# Shaping a minibinder against a YCII-related domain

The target is a YCII-related domain-containing protein, and the sequence used here may represent just one domain of it.

Target sequence: MKFLLILQGDDTGRGEPYADLSRDVFEHTAHEAGELVGGELLADPELAVTVPGRVRATPIDAYYLIDVETPARAIELAYLLPDTRTPGRSVEIRAVMRTTAFDL

The binding site is largely helical. The target's helices supply Val25, Thr29, Ala72, Arg73, Ile75, Glu76, Tyr79, Leu80 and Arg85, while a loop adds Tyr18, Ala19, Asp20 and Leu21. A binder therefore meets a surface on which hydrophobic and charged side chains are interspersed.

Our starting design is an 83-residue minibinder: GLLRFTVEAKGREYEFTVDVDPGGAFVADEDKVAISLLRSYDLGDDYRLYSFDVRINGERYLLFVFARKKDNKVLDVNLFELR

Predicted structure:
């Protein structure tokens, strides 16, 4: 099962002791288990262009794509991200649906 | 070392004391309440995340406990119901 992890929020909790934890534990753990498909840091959300031009509700600054055996495993991996412990930040977990028309 | 924390499930609070040292055992304090350690992760030098399988009155939960390694001070607890 594939899940998109969406890292979102602001800098409200910057400087909190556990906010200094890096995403490396997540990346290493998921990679070594063969569960990390990919992920990217995104540009500053203030640089985002929306079409049509509308105000974005929640800033997104990174994502990961994971492939796991169960939804519970996706939740567990997400909790390795410091974003789940940082005030003003969160991780949204979205199941990835297969694109059918062009993916034979 | 020992982790001490409270979780809320379906309007009721449950208190846990869990030995997380190597070779340690989980403790079920009440009838129909059970907890077992699934995994632990070091988060930098100072913190650890624990995942537990929790059963309360036949319901299954995934529990995450964020703690300071030095003294096992529990900093955050999150309970997720499994189906």
């Amino acid at each position: 099962m594939k899940f998109l992890l969406i890292l979102q929020g602001d800098d409200t909790g910057r400087g909190e002791p556990y906010a200094d934890l890096s995403r490396d534990v997540f990346e290493h753990t998921a990679h070594e288990a063969g569960e990390l498909v990919g992920g990217e840091l995104l540009a500053d959300p203030e640089l985002a262009v929306t079409v049509p031009g509308r105000v974005r509700a929640t800033p997104i600054d990174a994502y990961y794509l994971i492939d796991v055996e169960t939804p519970a495993r996706a939740i567990e991996l997400a909790y390795l991200l410091p974003d789940t412990r940082t005030p003003g930040r969160s991780v949204e977990i979205r199941a990835v649906m297969r694109t059918t028309a062009f993916d034979l | 070392g020992l982790l001490r924390f409270t979780v809320e499930a379906k309007g009721r609070e449950y208190e846990f004391t869990v030995d997380v040292d190597p070779g340690g055992a989980f403790v079920a304090d009440e009838d129909k309440v059970a907890i077992s350690l699934l995994r632990s992760y070091d988060l930098g030098d100072d913190y650890r995340l624990y995942s537990f399988d929790v059963r309360i009155n036949g319901e299954r939960y995934l529990l995450f406990v964020f703690a300071r390694k030095k003294d096992n001070k529990v900093l955050d607890v999150n309970l997720f119901e499994l189906r």

It faces the site with its beta strands. Strand 3 presents Arg39, Tyr41 and Leu43; strand 4 presents Tyr47, Leu49 and Ser51; strand 5 presents Leu62, Phe64 and Phe66; and strand 6 presents Asn78 and Phe80.

Every structure and every effect on binding described here is computed, with none measured in the laboratory. Each variant makes one mutation in the binder and is compared with the parent sequence, meaning the best design up to that point.

## The strands and their surroundings

Would F66Q tighten or loosen the grip on the target? Loosen it greatly, the prediction says. On strand 5, the binder's Phe66 nestles against the target's Tyr18, Leu21 and Arg85. With glutamine there, the binder cannot be placed on the target with confidence, so we have no new contacts to inspect. A flexible, polar amide is probably a poor substitute for a flat ring among these side chains.

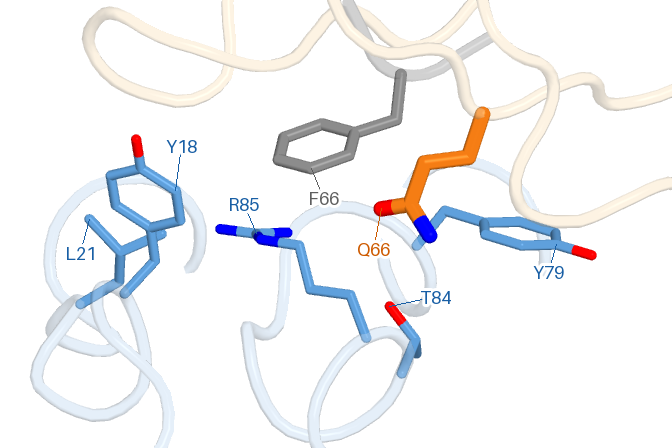
F66Q is shown with the old side chain in gray, the new one in orange, and the target's Tyr18, Leu21, Tyr79, Thr84 and Arg85 in blue. The close-ups each come from a single predicted structure, whose polar contacts are dashed; the text counts only contacts that most of the models share.

Does E13R sacrifice binding strength? No, predicted strength is about the same. Binder position 13 lies on strand 2, where neither glutamate nor arginine keeps in contact with the target, which may be why reversing the charge matters so little. Elsewhere, the binder's Asn78 gains a hydrogen bond to the target's Tyr79, but with no clear benefit the parent sequence stays as it is.

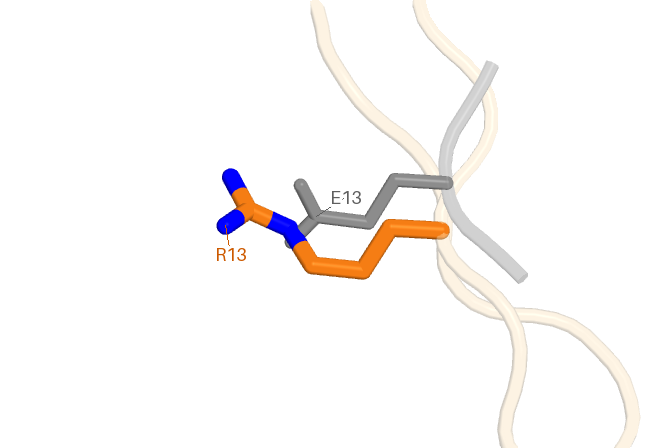
E13R is shown with no target residue near enough to be drawn.

Does N78Q give this binder better affinity than the parent sequence has? No, far poorer predicted affinity. Asn78, on the binder's strand 6, rests against the target's Tyr79, and the glutamine variant has no reliable binding arrangement. Notice how small the chemical change is: the amide remains, on a chain longer by one methylene group. The fit beside Tyr79 may leave little room, though the contacts cannot confirm that.

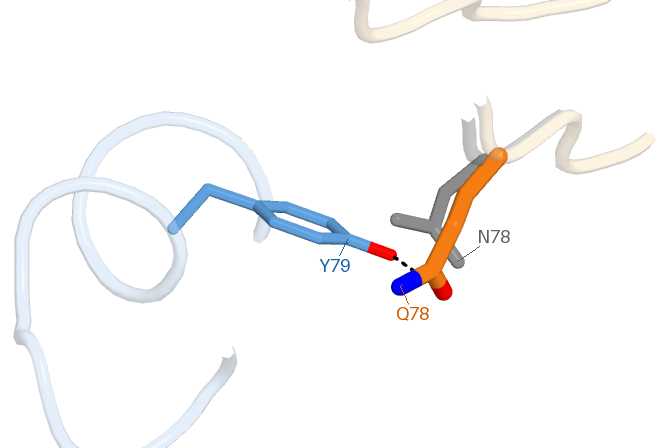
N78Q is shown beside the target's Tyr79.

Would Y41M strengthen or weaken the hold on the target? Weaken it severely, as modelled. The binder's Tyr41, on strand 3, lies against the target's Thr29, Glu76 and Leu80 while hydrogen bonding to Arg73 and Glu76. Methionine is hydrophobic but has neither the ring nor the hydroxyl, and this variant yields no trustworthy complex. Hydrophobicity alone appears insufficient here.

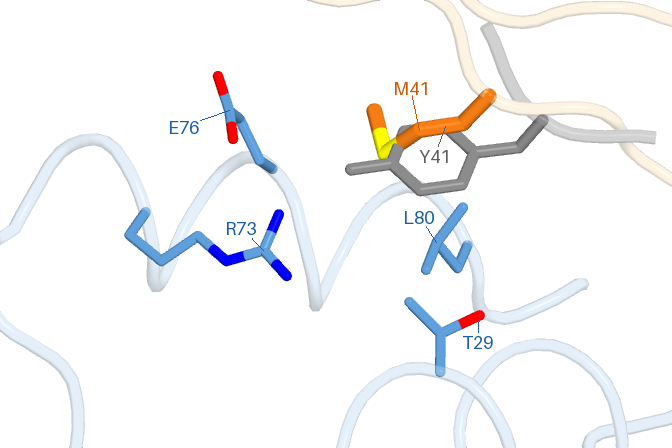
Y41M is shown among the target's Thr29, Arg73, Glu76 and Leu80.

Does F66E cost binding strength? Yes, a great deal of predicted strength is lost. The binder's new Glu66 still touches the target's Arg85 and forms a salt bridge with it, but gives up the ring's contacts with Tyr18 and Leu21. The binder's Leu43 also leaves the target's Val25, and its Tyr47 leaves Leu21, although its Leu62 gains the target's Ile75. The salt bridge apparently cannot repay the lost hydrophobic packing, a reading that also fits the glutamine result.

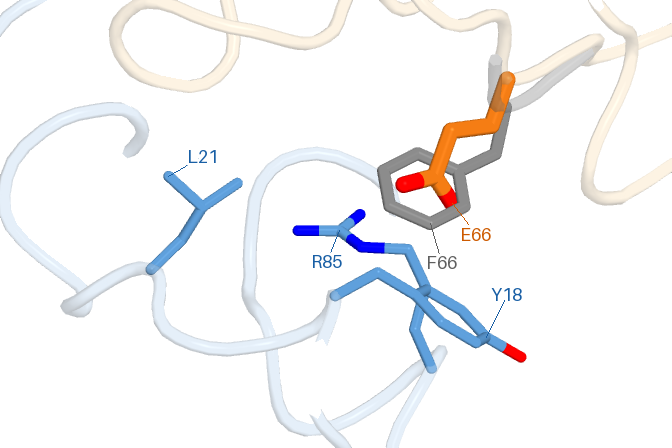
F66E is shown with the target's Tyr18, Leu21 and Arg85.

Does Y41Q improve on the affinity of the parent sequence? No, computed affinity is much poorer. The binder's Gln41 keeps contact with the target's Leu80, which the binder's Leu43 now touches too. Gone are the packing against the target's Thr29 and Glu76 and the hydrogen bonds to Arg73 and Glu76. Glutamine can form hydrogen bonds in principle, but it seems unable to put its amide where these partners need it.

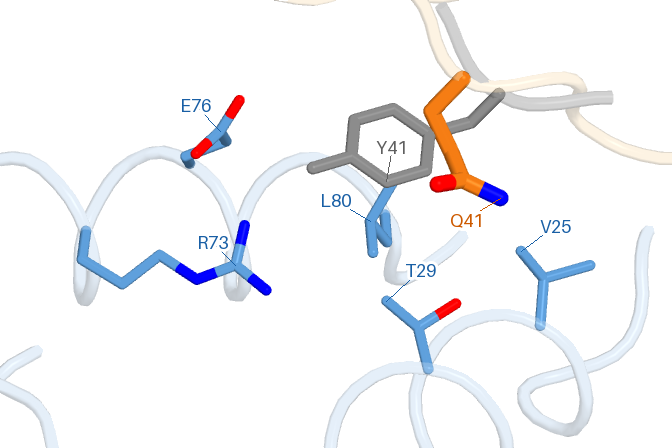
Y41Q is shown with the target's Val25, Thr29, Arg73, Glu76 and Leu80.

Would Y41D make the grip tighter or looser? Far looser, by prediction, and the binder's position on the target becomes uncertain. Aspartate is much shorter than tyrosine, and it brings a negative charge to a position that faced the target's Glu76. Lost packing and charge repulsion are both plausible causes. The starting design remains the parent sequence.

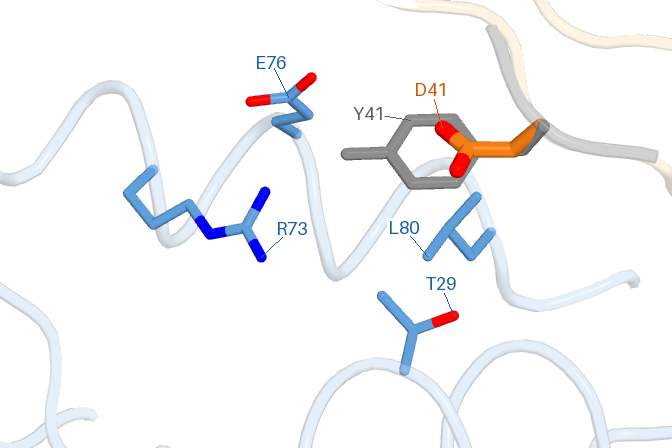
The Y41D variant is laid onto the earlier design's pose, with the target's Thr29, Arg73, Glu76 and Leu80 drawn.

## The edges of the site, from Asp20 to Ile75

Does D46Y sacrifice binding strength? No, predicted strength improves. Asp46, in a binder loop, has no lasting contact with the target, whereas tyrosine leans on the target's Asp20. The binder's neighboring Asp45 gains a backbone hydrogen bond to Asp20, although this brings their negative charges close, and the binder's Asp76 gains a salt bridge to the target's Arg85. Replacing an acidic side chain with a neutral one may let the two loops settle together. D46Y joins the parent sequence.

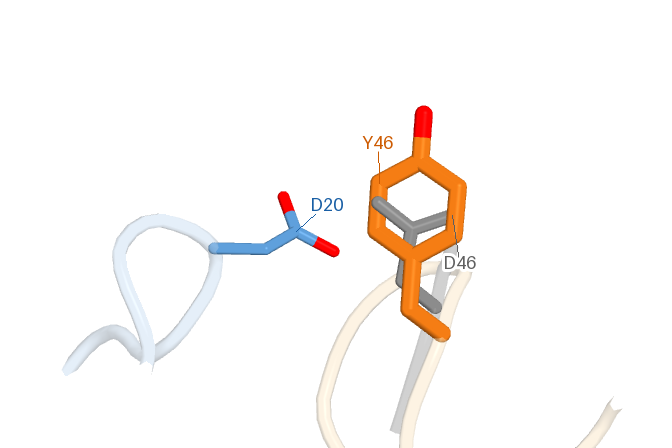
D46Y is shown next to the target's Asp20.

Does L62W bring better affinity than this new parent sequence has? No, modelled affinity is poorer. The binder's Leu62, on strand 5, touches the target's Ala72, and tryptophan does the same without finding another partner. The bulky ring may be awkward to accommodate, but the contacts do not explain the decline.

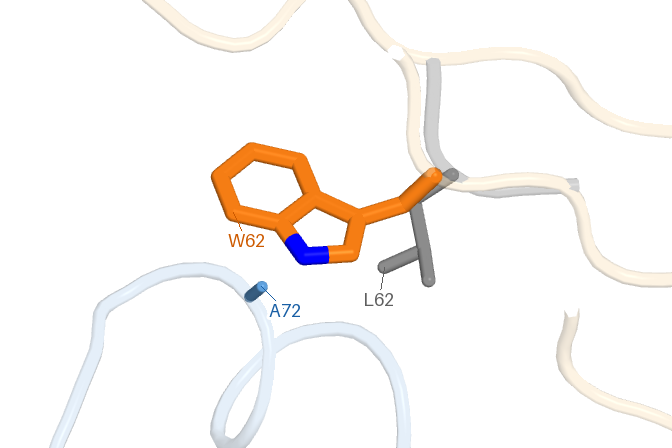
L62W is shown beside the target's Ala72.

Would D42N tighten or loosen the grip? Neither, likely, since the prediction hardly moves. At this position on the binder's strand 3, aspartate and asparagine both merely graze the target's Val25. Side chains alternate sides along a strand, so a residue between the contacting Tyr41 and Leu43 probably points mostly away. We keep Asp42.

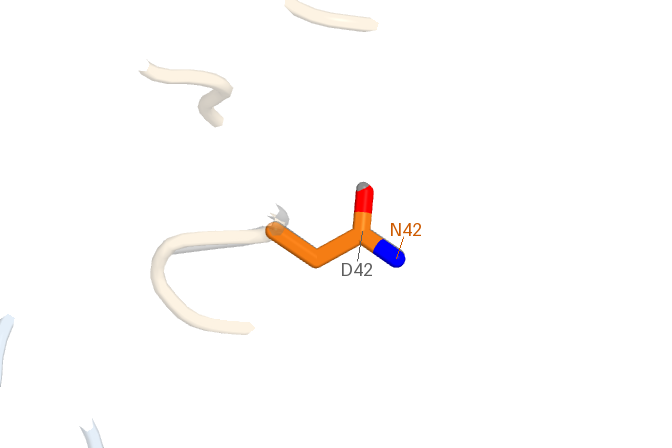
D42N is shown, with no target residue within drawing distance.

Does F80H give up binding strength? No, computed strength rises. In the current parent sequence, Phe80 on strand 6 sits against the target's Ile75 and Tyr79. Histidine preserves that packing and adds a hydrogen bond to Tyr79, while the binder's Leu62 now reaches Ile75. The likely lesson is that a polar group helps when it arrives on a ring that can still do the packing. F80H is carried forward alongside D46Y.

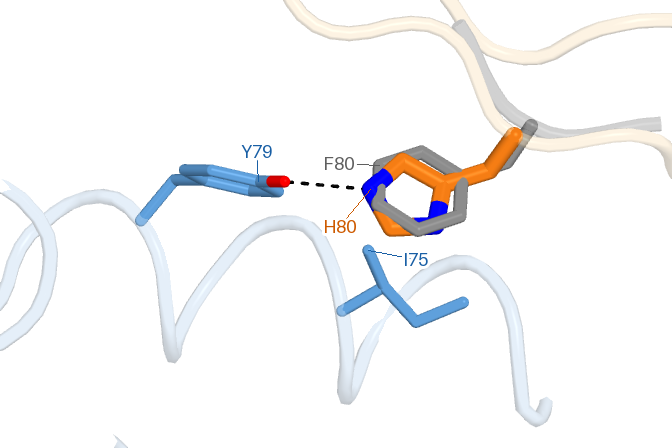
F80H is shown with the target's Ile75 and Tyr79.

## Along the target's loop

Does Y47V give better affinity than the parent sequence has? No, poorer affinity is predicted. The binder's Tyr47, on strand 4, by now contacts the target's Tyr18 and Leu21, and valine retains only Tyr18. The losses spread: the binder's Tyr41, Leu43 and Tyr46 stop packing against the target's Thr29, Val25 and Asp20, respectively. New contacts from the binder's Leu43 and Phe66 to the target's Arg85 and Tyr79 do not make up for this. The long aromatic side chain may help seat this whole side of the binder.

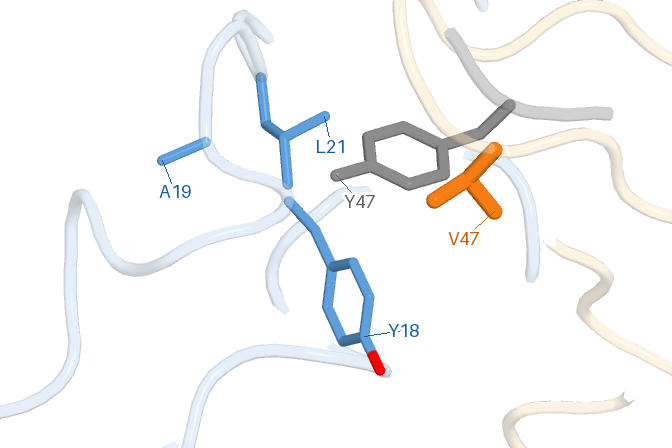
Y47V is shown with the target's Tyr18, Ala19 and Leu21.

Would Y46N firm up or relax the hold on the target? Probably neither, as predicted binding is about level. The binder's Tyr46 rests on the target's Asp20, whereas asparagine hydrogen bonds to it, and the binder's Asp45 no longer has its charge close to Asp20. This refines our reading of D46Y: the ring seems dispensable, and what counts may be a neutral side chain able to engage Asp20. Tyr46 stays.

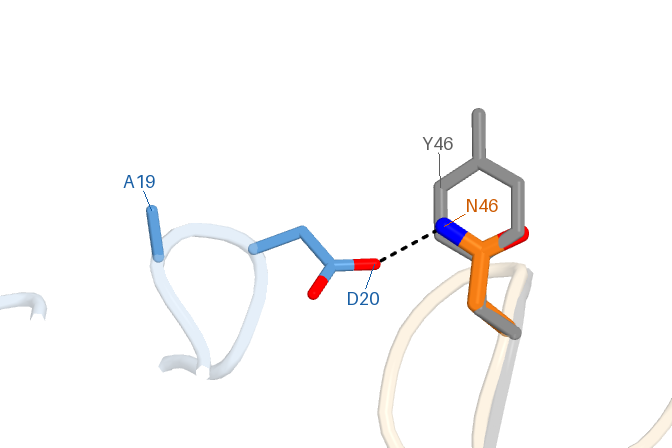
Y46N is shown beside the target's Ala19 and Asp20.

Does D45H sacrifice binding strength? No, strength is expected to be preserved. Histidine at this binder loop position keeps the backbone hydrogen bond to the target's Asp20 and removes the close approach of like charges. That relief brings no clear gain, perhaps because water already screens the repulsion and the backbone bond needs no particular side chain. The parent sequence retains Asp45.

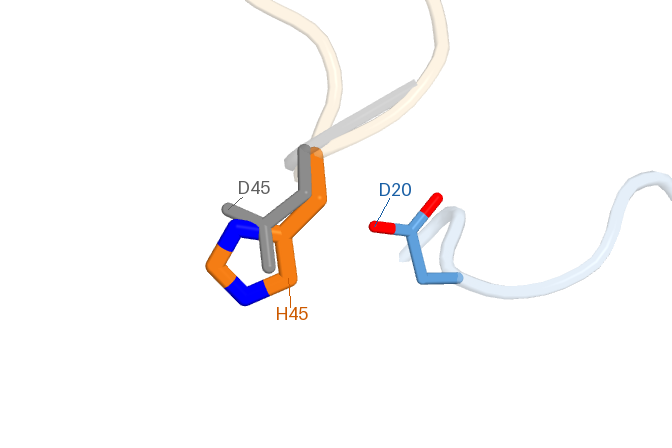
D45H is shown with the target's Asp20.

## Around the target's Glu76

Does S51R raise affinity above that of the parent sequence? No, predicted affinity is about equal. The binder's Ser51, on strand 4, touches the target's Glu76 and hydrogen bonds to it. Arginine keeps the contact and forms a salt bridge instead. The cost of ordering a long side chain and stripping water from its charge may cancel any advantage, and Ser51 remains.

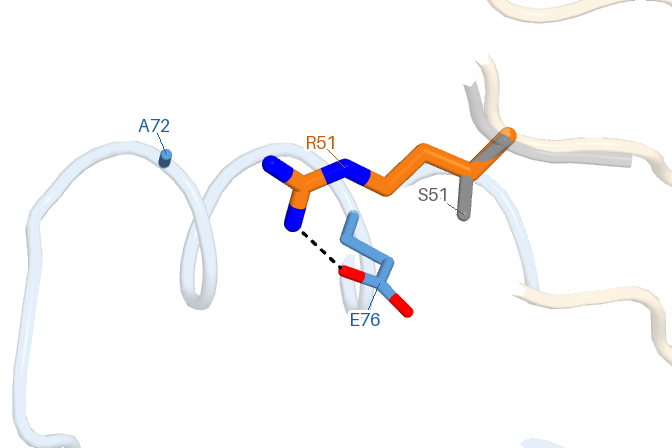
S51R is shown with the target's Ala72 and Glu76.

Would Y41L tighten or loosen the grip on the target? Loosen it, according to the prediction. The binder's Leu41 still meets the target's Leu80, but loses the packing against Thr29 and Glu76 and the hydrogen bonds to Arg73 and Glu76. The binder's Phe66 also slips off the target's Leu21. Taken with methionine, glutamine and aspartate, this suggests that the position needs tyrosine's combination of reach, ring and hydroxyl, though no variant separates their contributions.

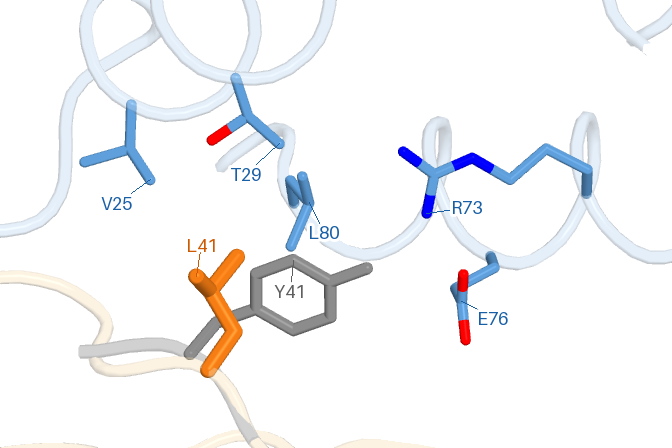
Y41L is shown among the target's Val25, Thr29, Arg73, Glu76 and Leu80.

Does F64I cost binding strength? No, modelled strength improves. The binder's Phe64, on strand 5, lies across the target's Ile75, Glu76 and Tyr79, and isoleucine keeps Glu76 and Tyr79 while releasing Ile75. Around it, the binder's Leu62 gains the target's Glu76 and its Leu82 gains Ala72, although its Phe66 loses the target's Leu21. A smaller hydrophobic side chain may allow neighboring residues to come closer to the helix. F64I enters the parent sequence.

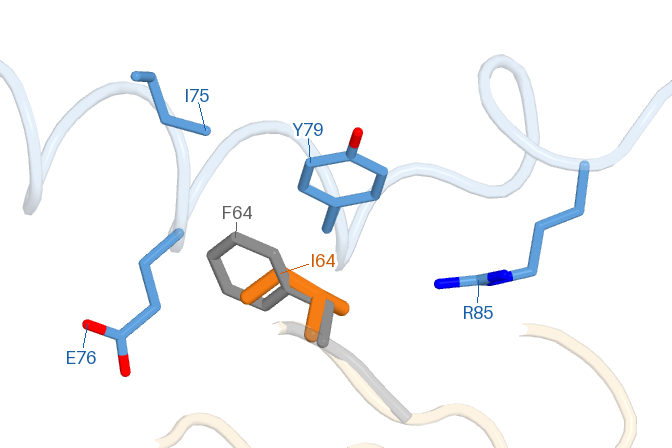
F64I is shown with the target's Ile75, Glu76, Tyr79 and Arg85.

## The whole interface

The best design overall carries D46Y/F64I/F80H. It is predicted to bind far better than the starting design, and its interface is modelled with confidence.

Final sequence: GLLRFTVEAKGREYEFTVDVDPGGAFVADEDKVAISLLRSYDLGDYYRLYSFDVRINGERYLLIVFARKKDNKVLDVNLHELR

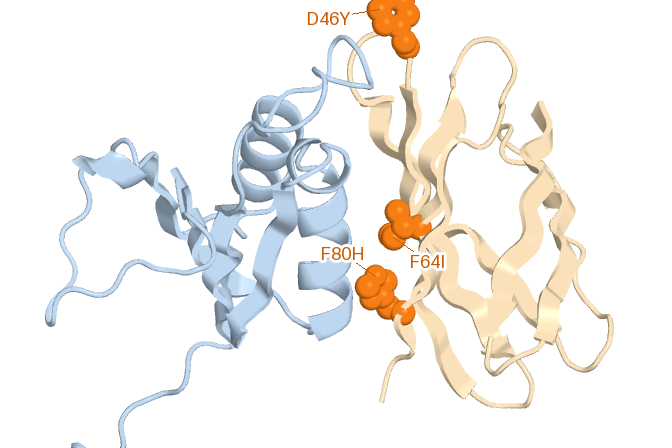
The final complex is shown with the target in pale blue, the binder in pale orange, and the side chains that differ from the start as orange spheres.

What, then, does this target want from a binder? The predictions favor keeping the binder's Tyr41, which combines packing with hydrogen bonds to the target's Arg73 and Glu76. They favor aromatic side chains at binder positions 47 and 66, near the target's Tyr18, and the short amide of Asn78 against the target's Tyr79. Along the helix, they prefer moderately sized hydrophobic residues, the binder's Leu62 and Ile64, together with a ring at position 80 that can also hydrogen bond to Tyr79. Opposite the target's Asp20, either tyrosine or asparagine serves at binder position 46, and opposite Glu76, either serine or arginine serves at position 51. Binder positions 13, 42 and 45 tolerate the mutations tried.

The predictions argue against the nonaromatic replacements tried at binder positions 41, 47 and 66, against tryptophan at 62 or a longer amide at 78, and against aspartate at 46. They give little reason to chase a salt bridge for its own sake, and they favor new polar contacts that leave the existing packing in place.